# Design review: an antibody Fv against an Amphi-Trp domain-containing protein

Target, an Amphi-Trp domain-containing protein: MENVLLKSEEKKSRSDIVAFLKEIAVKIDSGTVKLVQGEQSLELVIPENLTFELKVEEKLKPNRPRKMQLEIELEWSEGEPSESVQLG

Starting Fv, with each chain numbered sequentially: VH: EVQLQQSGAEIVRSGASVKLSCAASGFNINRLLIHWVKQRPEQGLEWIGWIYPGSGKTAYAPKFQGKATMTADTSSNTAYLQLSRLTSEDTAVYFCNGRPAGVMTSDSDYWGQGTTLTVSS VL: DVLMTQTPLSLPVSLGDQASISCRSSQSLDSLIEPTSLEWYLQKPGQSPKLLIYKASNRYSGVPDRFSGSGSGTDFTLKISRVEAEDLGVYYCFQSLVQPYTFGGGTKLEIK

Here is the predicted structure of the unmutated complex.
Amino acid sequence: MENVLLKSEEKKSRSDIVAFLKEIAVKIDSGTVKLVQGEQSLELVIPENLTFELKVEEKLKPNRPRKMQLEIELEWSEGEPSESVQLG
Amino acid sequence: EVQLQQSGAEIVRSGASVKLSCAASGFNINRLLIHWVKQRPEQGLEWIGWIYPGSGKTAYAPKFQGKATMTADTSSNTAYLQLSRLTSEDTAVYFCNGRPAGVMTSDSDYWGQGTTLTVSS
Amino acid sequence: DVLMTQTPLSLPVSLGDQASISCRSSQSLDSLIEPTSLEWYLQKPGQSPKLLIYKASNRYSGVPDRFSGSGSGTDFTLKISRVEAEDLGVYYCFQSLVQPYTFGGGTKLEIK
């Protein structure tokens, strides 16, 4: 079961994308990223160890230009933090 | 209704350690980003750091590294702030604050009532 | 570290007056990702801080519309259009864009 919490799709210049990615990198390093959409927000806590996926695809269809896609995906699980081990 | 209930006032000797608690009800602390805030008499508010019990991740203000240790026990829905090597500079009211994390929501801001810590010589 | 400077430190008023409190950050709080992470709190004696304004200008749930926030970059303002007795206390601005997160020094709103 997949539930989308926030989605955005925009046309941006290359320089705008670079600026956005630099800011994301700073926030990932700090451990938290807060995203806002309308009157709602989503604060993500980024763990130290992540699954990093890099994927490049081409899409070819008759009578259509070749499409290219670069995908960068960060994935992690929540639920078994190290602080849950026996203390005391 | 979400509430953060903090432990009662403490009087502790200089040089000792103390552990303050912040128990959540009405919300799972696994989905709260818990901040700790210090307020000395006639001084403003200072951010100590945050803990996310859902992953155990923490971040500390540099001033409090080595002084403060934040932990949580998800089974009791409680966050903790431990302060070590206490001095008179640690005499203050300590607040916990919780905000939802990992969920898309309108902004929510929950405060504990504060715990007064007095460090005696 | 981002220094948050509030003025005035003390603001004596009569009930019904307008009040204005300034907060200046030592660096811009503008962000492409996190729309202005600037908040205003009210703390009454013996109580925890209560959130009034988030994202520089959004009123928190239950906050009367006589409170308004404005500003961007490094300069932010909280205004109270008609001060009531329940508004008395100490006001703090707070930034949560750059760790360590920092509060302003506070502004005491009190009766003349």
């Amino acid at each position: 079961m997949e539930n989308v919490l926030l989605k955005s799709e925009e046309k941006k210049s290359r320089s705008d994308i670079v600026a956005f990615l630099k800011e994301i990198a700073v926030k990932i390093d700090s451990g938290t990223v807060k995203l806002v959409q309308g009157e709602q927000s989503l604060e993500l806590v980024i763990p130290e160890n992540l699954t990093f996926e890099l994927k490049v695809e081409e899409k070819l269809k008759p009578n259509r230009p070749r499409k290219m896609q670069l995908e960068i995906e960060l994935e992690w699980s929540e639920g078994e933090p190290s602080e849950s081990v026996q203390l005391g | 209704e979400v509430q953060l209930q903090q432990s009662g006032a403490e009087i502790v000797r200089s040089g000792a350690s103390v552990k303050l608690s912040c128990a959540a009800s009405g919300f799972n602390i696994n989905r709260l980003l818990i901040h700790w805030v210090k307020q000395r008499p006639e001084q403003g508010l200072e951010w100590i750091g945050w803990i996310y019990p859902g992953s155990g991740k923490t971040a500390y203000a540099p001033k409090f590294q080595g002084k403060a240790t934040m932990t949580a026990d998800t089974s009791s829905n409680t966050a903790y702030l431990q302060l070590s090597r206490l001095t008179s500079e640690d005499t203050a009211v300590y607040f916990c604050n919780g905000r939802p994390a990992g969920v898309m929501t309108s902004d929510s801001d929950y405060w504990g009532q504060g715990t007064t810590l007095t460090v005696s010589s | 570290d981002v220094l948050m400077t509030q003025t005035p430190l003390s603001l004596p008023v009569s009930l019904g007056d307008q009040a204005s409190i300034s907060c200046r950050s030592s660096q811009s709080l503008d962000s492409l990702i996190e729309p202005t992470s600037l908040e205003w709190y009210l703390q009454k004696p013996g109580q925890s801080p209560k959130l009034l304004i988030y994202k520089a200008s959004n009123r928190y749930s239950g906050v009367p519309d006589r409170f308004s926030g404005s500003g961007s970059g490094t300069d932010f303002t909280l205004k109270i259009s008609r001060v009531e007795a329940e508004d008395l206390g100490v006001y703090y601005c707070f930034q949560s864009l750059v760790q360590p997160y920092t509060f302003g020094g506070g502004t005491k709103l009190e009766i003349k």

Every structure and binding outcome described here is a computational prediction, not a measurement.

Step 1. The changes are S to R at heavy-chain position 106 and S to K at light-chain position 31. S106, in CDR-H3, grazes target E39 and Q40, while S31, in CDR-L1, hydrogen-bonds to target E23. Bearing both, the Fv is predicted to bind less strongly, and the parent stays. R106 forms a salt bridge with E39, but K31 only packs against E23, and heavy-chain L33 loses target E43. The lost contacts may outweigh the new charge pair.

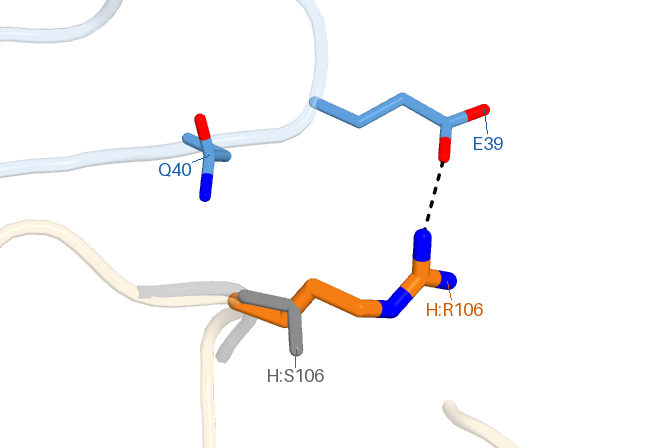
Heavy-chain S to R at position 106 near target E39 and Q40, with the old side chain gray, the new one orange and target residues blue. In every panel, a dashed line is a polar contact in that particular model; the text follows the consensus of the predictions, so the two can differ.

Step 2. S to E at heavy-chain position 55 replaces a CDR-H2 serine that brushes target V45. Honestly, the prediction looks like a wash, so the parent stays. E55 packs against target E78, and repulsion between the two acids may cancel the added contact.

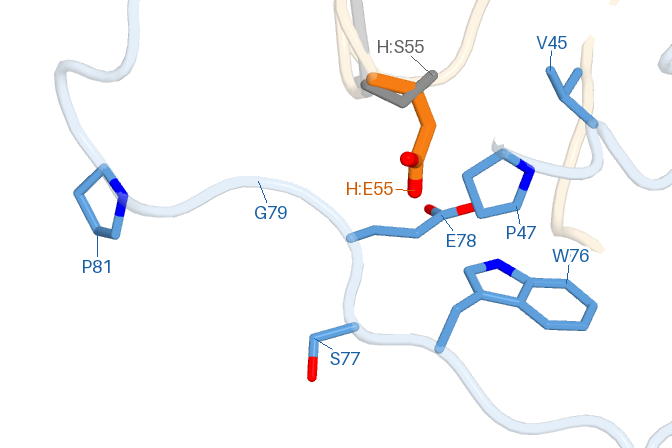
Heavy-chain S to E at position 55, with target V45, P47 and E78.

Step 3. L to F at heavy-chain position 33 accompanies Y to Q at light-chain position 101. L33, in CDR-H1, rests on target E43, and Y101, in CDR-L3, skims target T32. The predicted result: a far worse binder, which is dropped. No reliable complex emerges, so contacts cannot show which change is responsible.

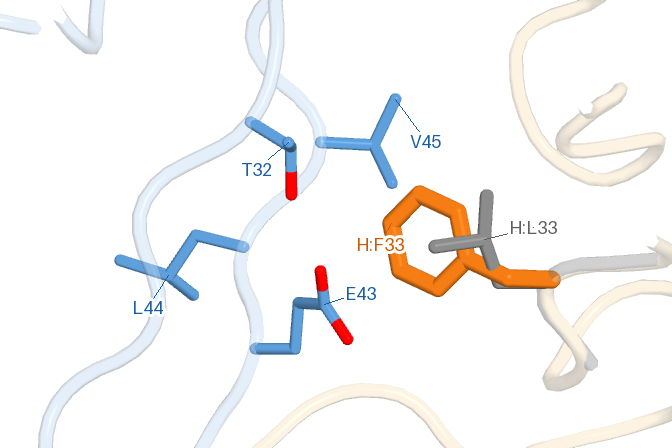
Heavy-chain L to F at position 33, overlaid on the parent's pose, with target T32, E43 and V45.

Step 4. Heavy-chain CDR-H3 takes P to Y at position 100 and G to K at position 102. P100 lightly touches target E43, and G102 shares a backbone hydrogen bond with it. Predicted binding is weakened relative to the parent, which stays. K102 forms a salt bridge with target E78, but the E43 bond disappears, Y100 finds no steady partner, and heavy-chain M104 loses target L6 and Q40. Replacing proline and glycine together may reshape the loop.

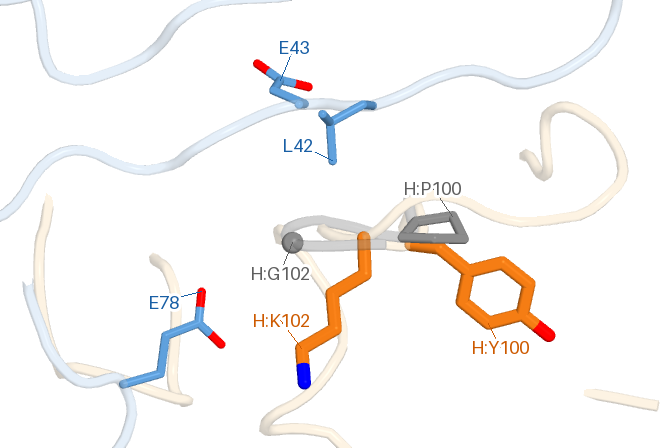
Heavy-chain P to Y at position 100 and G to K at position 102, with target L42, E43 and E78.

Step 5. The heavy chain takes Y to L at position 52 and M to Y at position 104. Y52, in CDR-H2, lies against target V45 and E78 and hydrogen-bonds to the latter. M104, in CDR-H3, nestles among target L6, Q40, S41 and L42. With these changes, the Fv is expected to bind far less strongly, and they are discarded. The complex cannot be modelled confidently. Leucine cannot make tyrosine's hydrogen bond, and a rigid ring may not fit where methionine does, so either could be responsible.

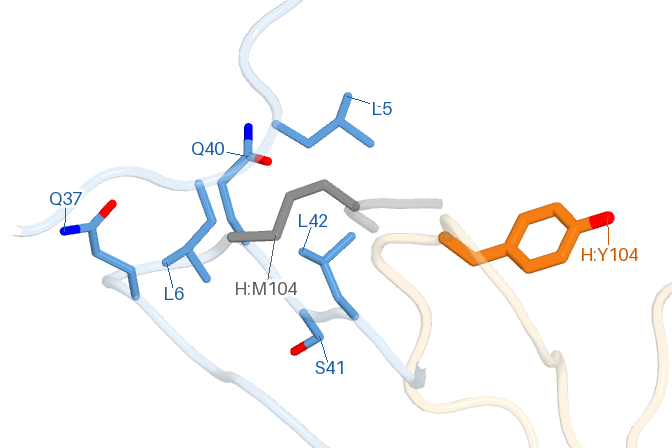
Heavy-chain M to Y at position 104, with target L6, Q40, S41 and L42.

Step 6. D to N at heavy-chain position 107 neutralizes a CDR-H3 residue that forms a salt bridge with target K34 and a hydrogen bond with target S41. The mutant looks no different in predicted binding, and the parent stays. N107 holds no steady target contact, suggesting that those polar interactions contribute little overall.

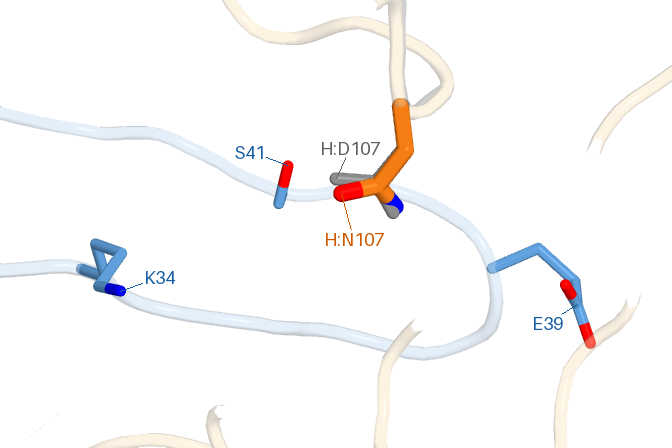
Heavy-chain D to N at position 107, with target K34, E39 and S41.

Step 7. V to I at heavy-chain position 103 enlarges a CDR-H3 residue that just reaches target S41 and L42. The prediction: no change in binding, and no new parent. I103 touches the same residues just as lightly, so its extra methyl group probably buries little.

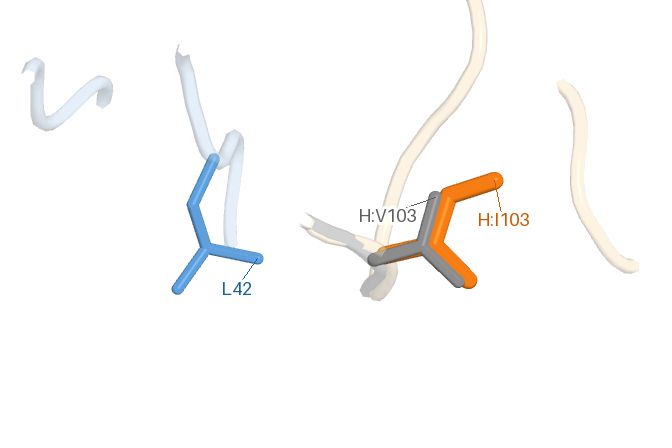
Heavy-chain V to I at position 103, beside target L42.

Step 8. S to H at heavy-chain position 106 again replaces the serine that grazes target E39 and Q40. Computed binding is essentially unchanged relative to the parent, which stays. H106 hydrogen-bonds to the E39 backbone. As in step 1, reaching this target loop brings no net gain, perhaps because water competes for it.

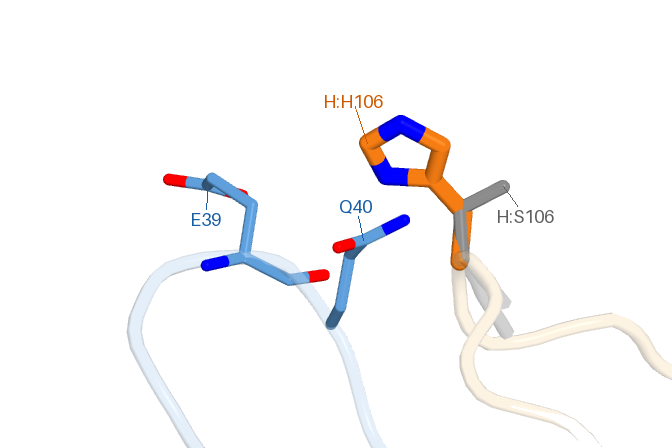
Heavy-chain S to H at position 106, with target E39 and Q40.

Step 9. G to K at heavy-chain position 56 comes with I to N at light-chain position 33. G56, in CDR-H2, has no steady target contact, while I33, in CDR-L1, sits against F20, E23 and I24 on the target helix. Carrying both, the Fv is predicted to bind less strongly, and the parent stays. K56 finds no partner. N33 keeps the same neighbours and adds a backbone hydrogen bond to E23. A polar amide probably suits the nonpolar F20 and I24 poorly, though losing the glycine could also matter.

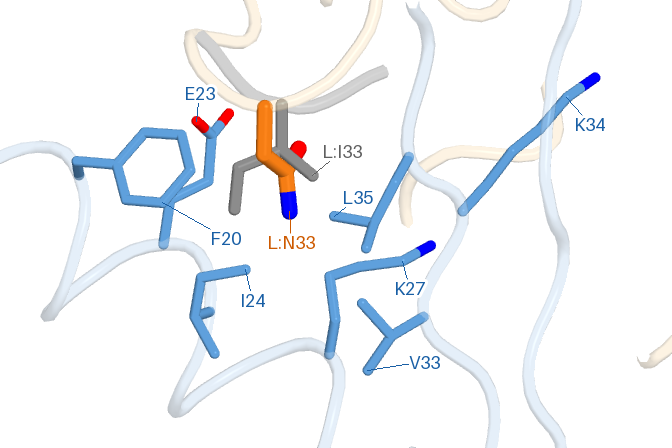
Light-chain I to N at position 33, with target F20, E23 and I24.

Step 10. The heavy chain takes L to P at position 33 and R to D at position 99. L33 rests on target E43, and R99, in CDR-H3, lies near the like-charged target K34. In the prediction this looks like a large setback, and it is dropped. No dependable binding arrangement emerges. Although aspartate should complement K34, either change could disturb the conformation of its own loop.

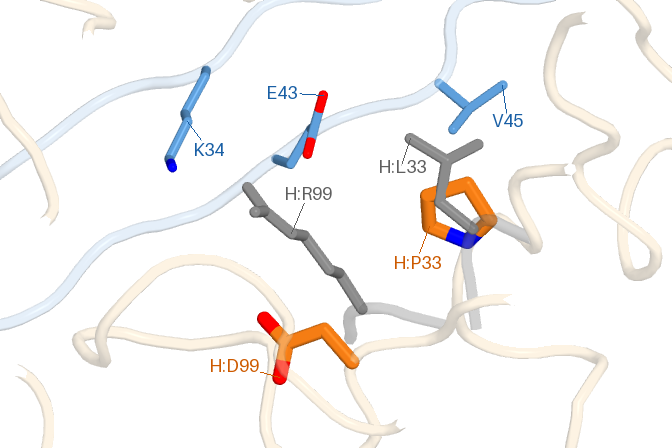
Heavy-chain L to P at position 33 and R to D at position 99, overlaid on the parent's pose, with target K34, E43 and V45.

Step 11. K to M at heavy-chain position 57 replaces a CDR-H2 lysine in slight contact with target V45 and E48. The computed outcome: a far worse binder, so the parent stays. The Fv has no reliable placement on the target. Such light contacts do not explain so large a loss, though the site may need a polar tip.

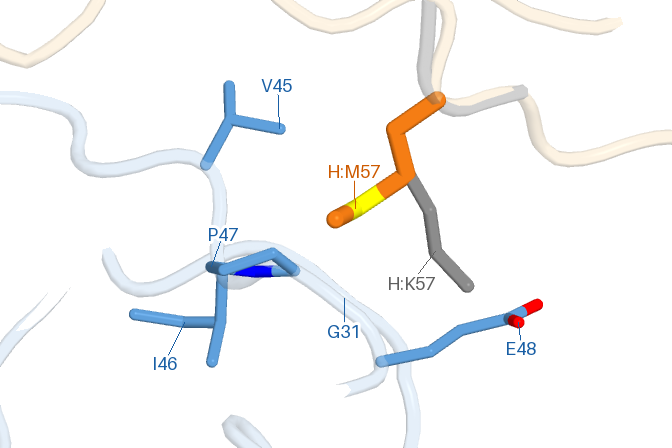
Heavy-chain K to M at position 57, overlaid on the parent's pose, with target V45, P47 and E48.

Step 12. A to V at heavy-chain position 101 is paired with P to F at light-chain position 35. A101, in CDR-H3, brushes target E43 and V45, and P35, in CDR-L1, rests on target V36. Predicted binding improves, and this variant becomes the parent. V101 packs against V45, and F35 keeps the V36 contact. Light-chain I33 gains contact with target K27 and a backbone hydrogen bond with V36, and light-chain K55 bonds to the target E39 backbone. Fuller nonpolar packing and a reseated CDR-L1 may both help, but neither change is tested alone.

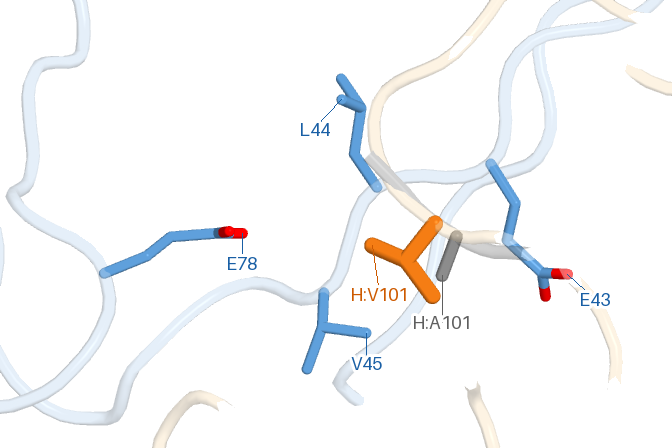
Heavy-chain A to V at position 101, with target E43, L44 and V45.

Step 13. S to F at light-chain position 96 replaces a CDR-L3 serine that skims target K27. With this change, the Fv is expected to bind less strongly, and the parent stays. F96 only brushes target K27 and K34, and light-chain I33 loses its backbone bond with target V36. The ring may displace CDR-L1 while gaining little itself.

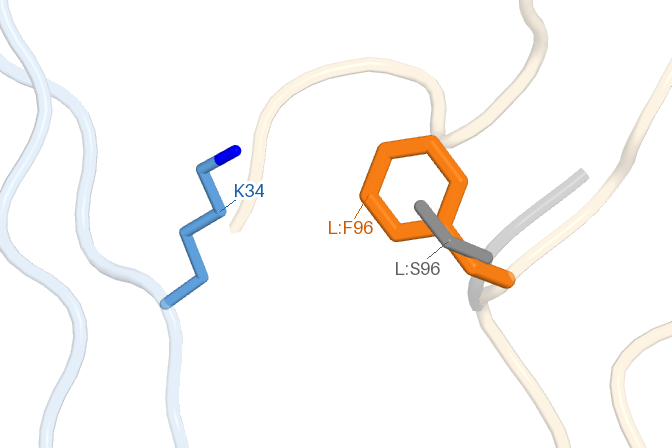
Light-chain S to F at position 96, beside target K34.

Step 14. I to L at light-chain position 33 alters a residue that now contacts target F20, I24 and K27 and pairs with the V36 backbone. The mutant looks like an improvement in predicted binding and becomes the parent. L33 keeps those contacts and adds target E23 and L35. Leucine, branching farther from the backbone, seems to fit better between helix and strand. That apparently outweighs light-chain E34 losing its K27 packing and K34 backbone bond, and light-chain K55 losing its E39 bond.

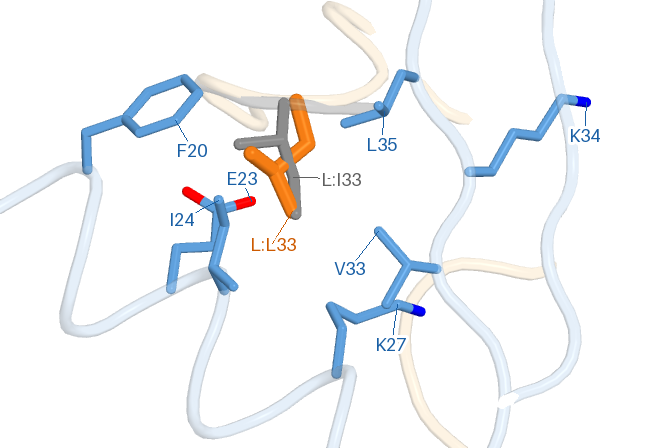
Light-chain I to L at position 33, with target F20, E23, I24, K27 and L35.

Step 15. The changes are K to Q at heavy-chain position 57 and K to Q at light-chain position 55. In this parent, K57 lies against target V45 and forms a salt bridge with target E48. K55, in CDR-L2, contacts target V36 and hydrogen-bonds to the target G38 backbone. The prediction: a better binder, and the new parent. Q57 trades the salt bridge for packing on target P47 and a hydrogen bond to the target I46 backbone, a bond methionine's side chain cannot make. Q55 keeps only V36, while light-chain N58 reaches target E39. Either glutamine could account for the gain.

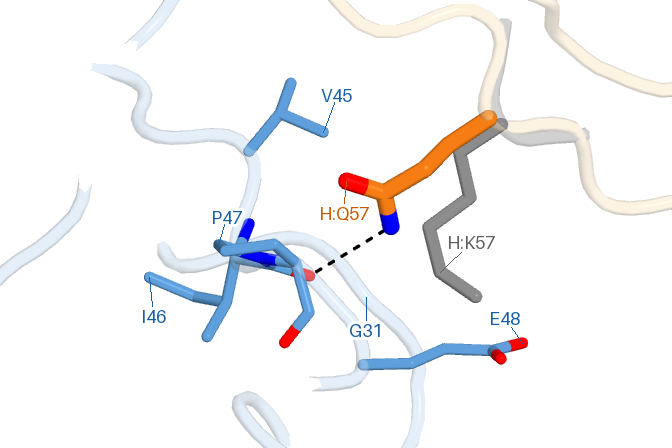
Heavy-chain K to Q at position 57, with target V45, I46, P47 and E48.

Step 16. T to I at heavy-chain position 105 changes a CDR-H3 residue whose backbone hydrogen-bonds to that of target S41. Predicted binding is about level with the parent, which stays. I105 keeps the bond, which needs no particular side chain. Heavy-chain M104 gains target Q37, while light-chain Y54 loses its bond to the target E39 backbone, and these may offset each other.

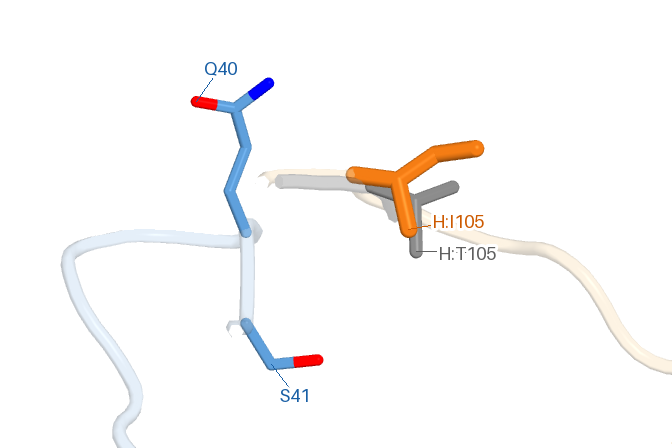
Heavy-chain T to I at position 105, with target Q40 and S41.

The best design is the step 15 variant, carrying heavy-chain Q57 and V101 and light-chain L33, F35 and Q55. It is predicted to bind far better than the starting Fv, with moderate confidence in the modelled interface.

Final sequence: VH: EVQLQQSGAEIVRSGASVKLSCAASGFNINRLLIHWVKQRPEQGLEWIGWIYPGSGQTAYAPKFQGKATMTADTSSNTAYLQLSRLTSEDTAVYFCNGRPVGVMTSDSDYWGQGTTLTVSS VL: DVLMTQTPLSLPVSLGDQASISCRSSQSLDSLLEFTSLEWYLQKPGQSPKLLIYQASNRYSGVPDRFSGSGSGTDFTLKISRVEAEDLGVYYCFQSLVQPYTFGGGTKLEIK

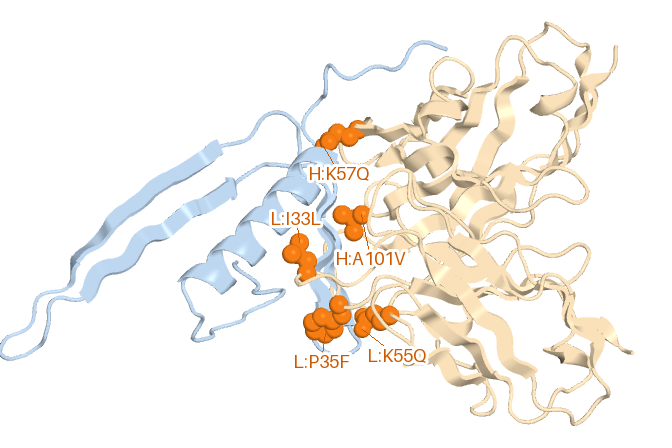
The final complex, with the target pale blue, the Fv pale orange and side chains that differ from the start as orange spheres.

The predictions favor nonpolar packing supported by backbone hydrogen bonds. The clearest preference is leucine at light-chain position 33, against target F20, I24 and L35. Around it, the favored design has light-chain S31 bonding to target E23, E34 pairing with target K27, and F35 and Q55 covering target V36.

On the heavy chain, the predictions favor aromatic W50 and Y52 and a compact nonpolar V101 around target V45, with a polar residue such as glutamine at position 57. They also favor keeping the flexible M104 against target L6 and L42, and the backbone bonds from G102 and T105 to target E43 and S41. Heavy-chain positions 103, 105 and 107 tolerate the modest changes tried.

The predictions argue against methionine at heavy-chain position 57 and phenylalanine at light-chain position 96. Changes to heavy-chain L33, Y52, R99, P100, G102 and M104 also warrant caution, although each is tested only within a pair. Variants that add salt bridges to target E39 or E78 show no net benefit, so the predictions favor close fit and undisturbed loops over added charge.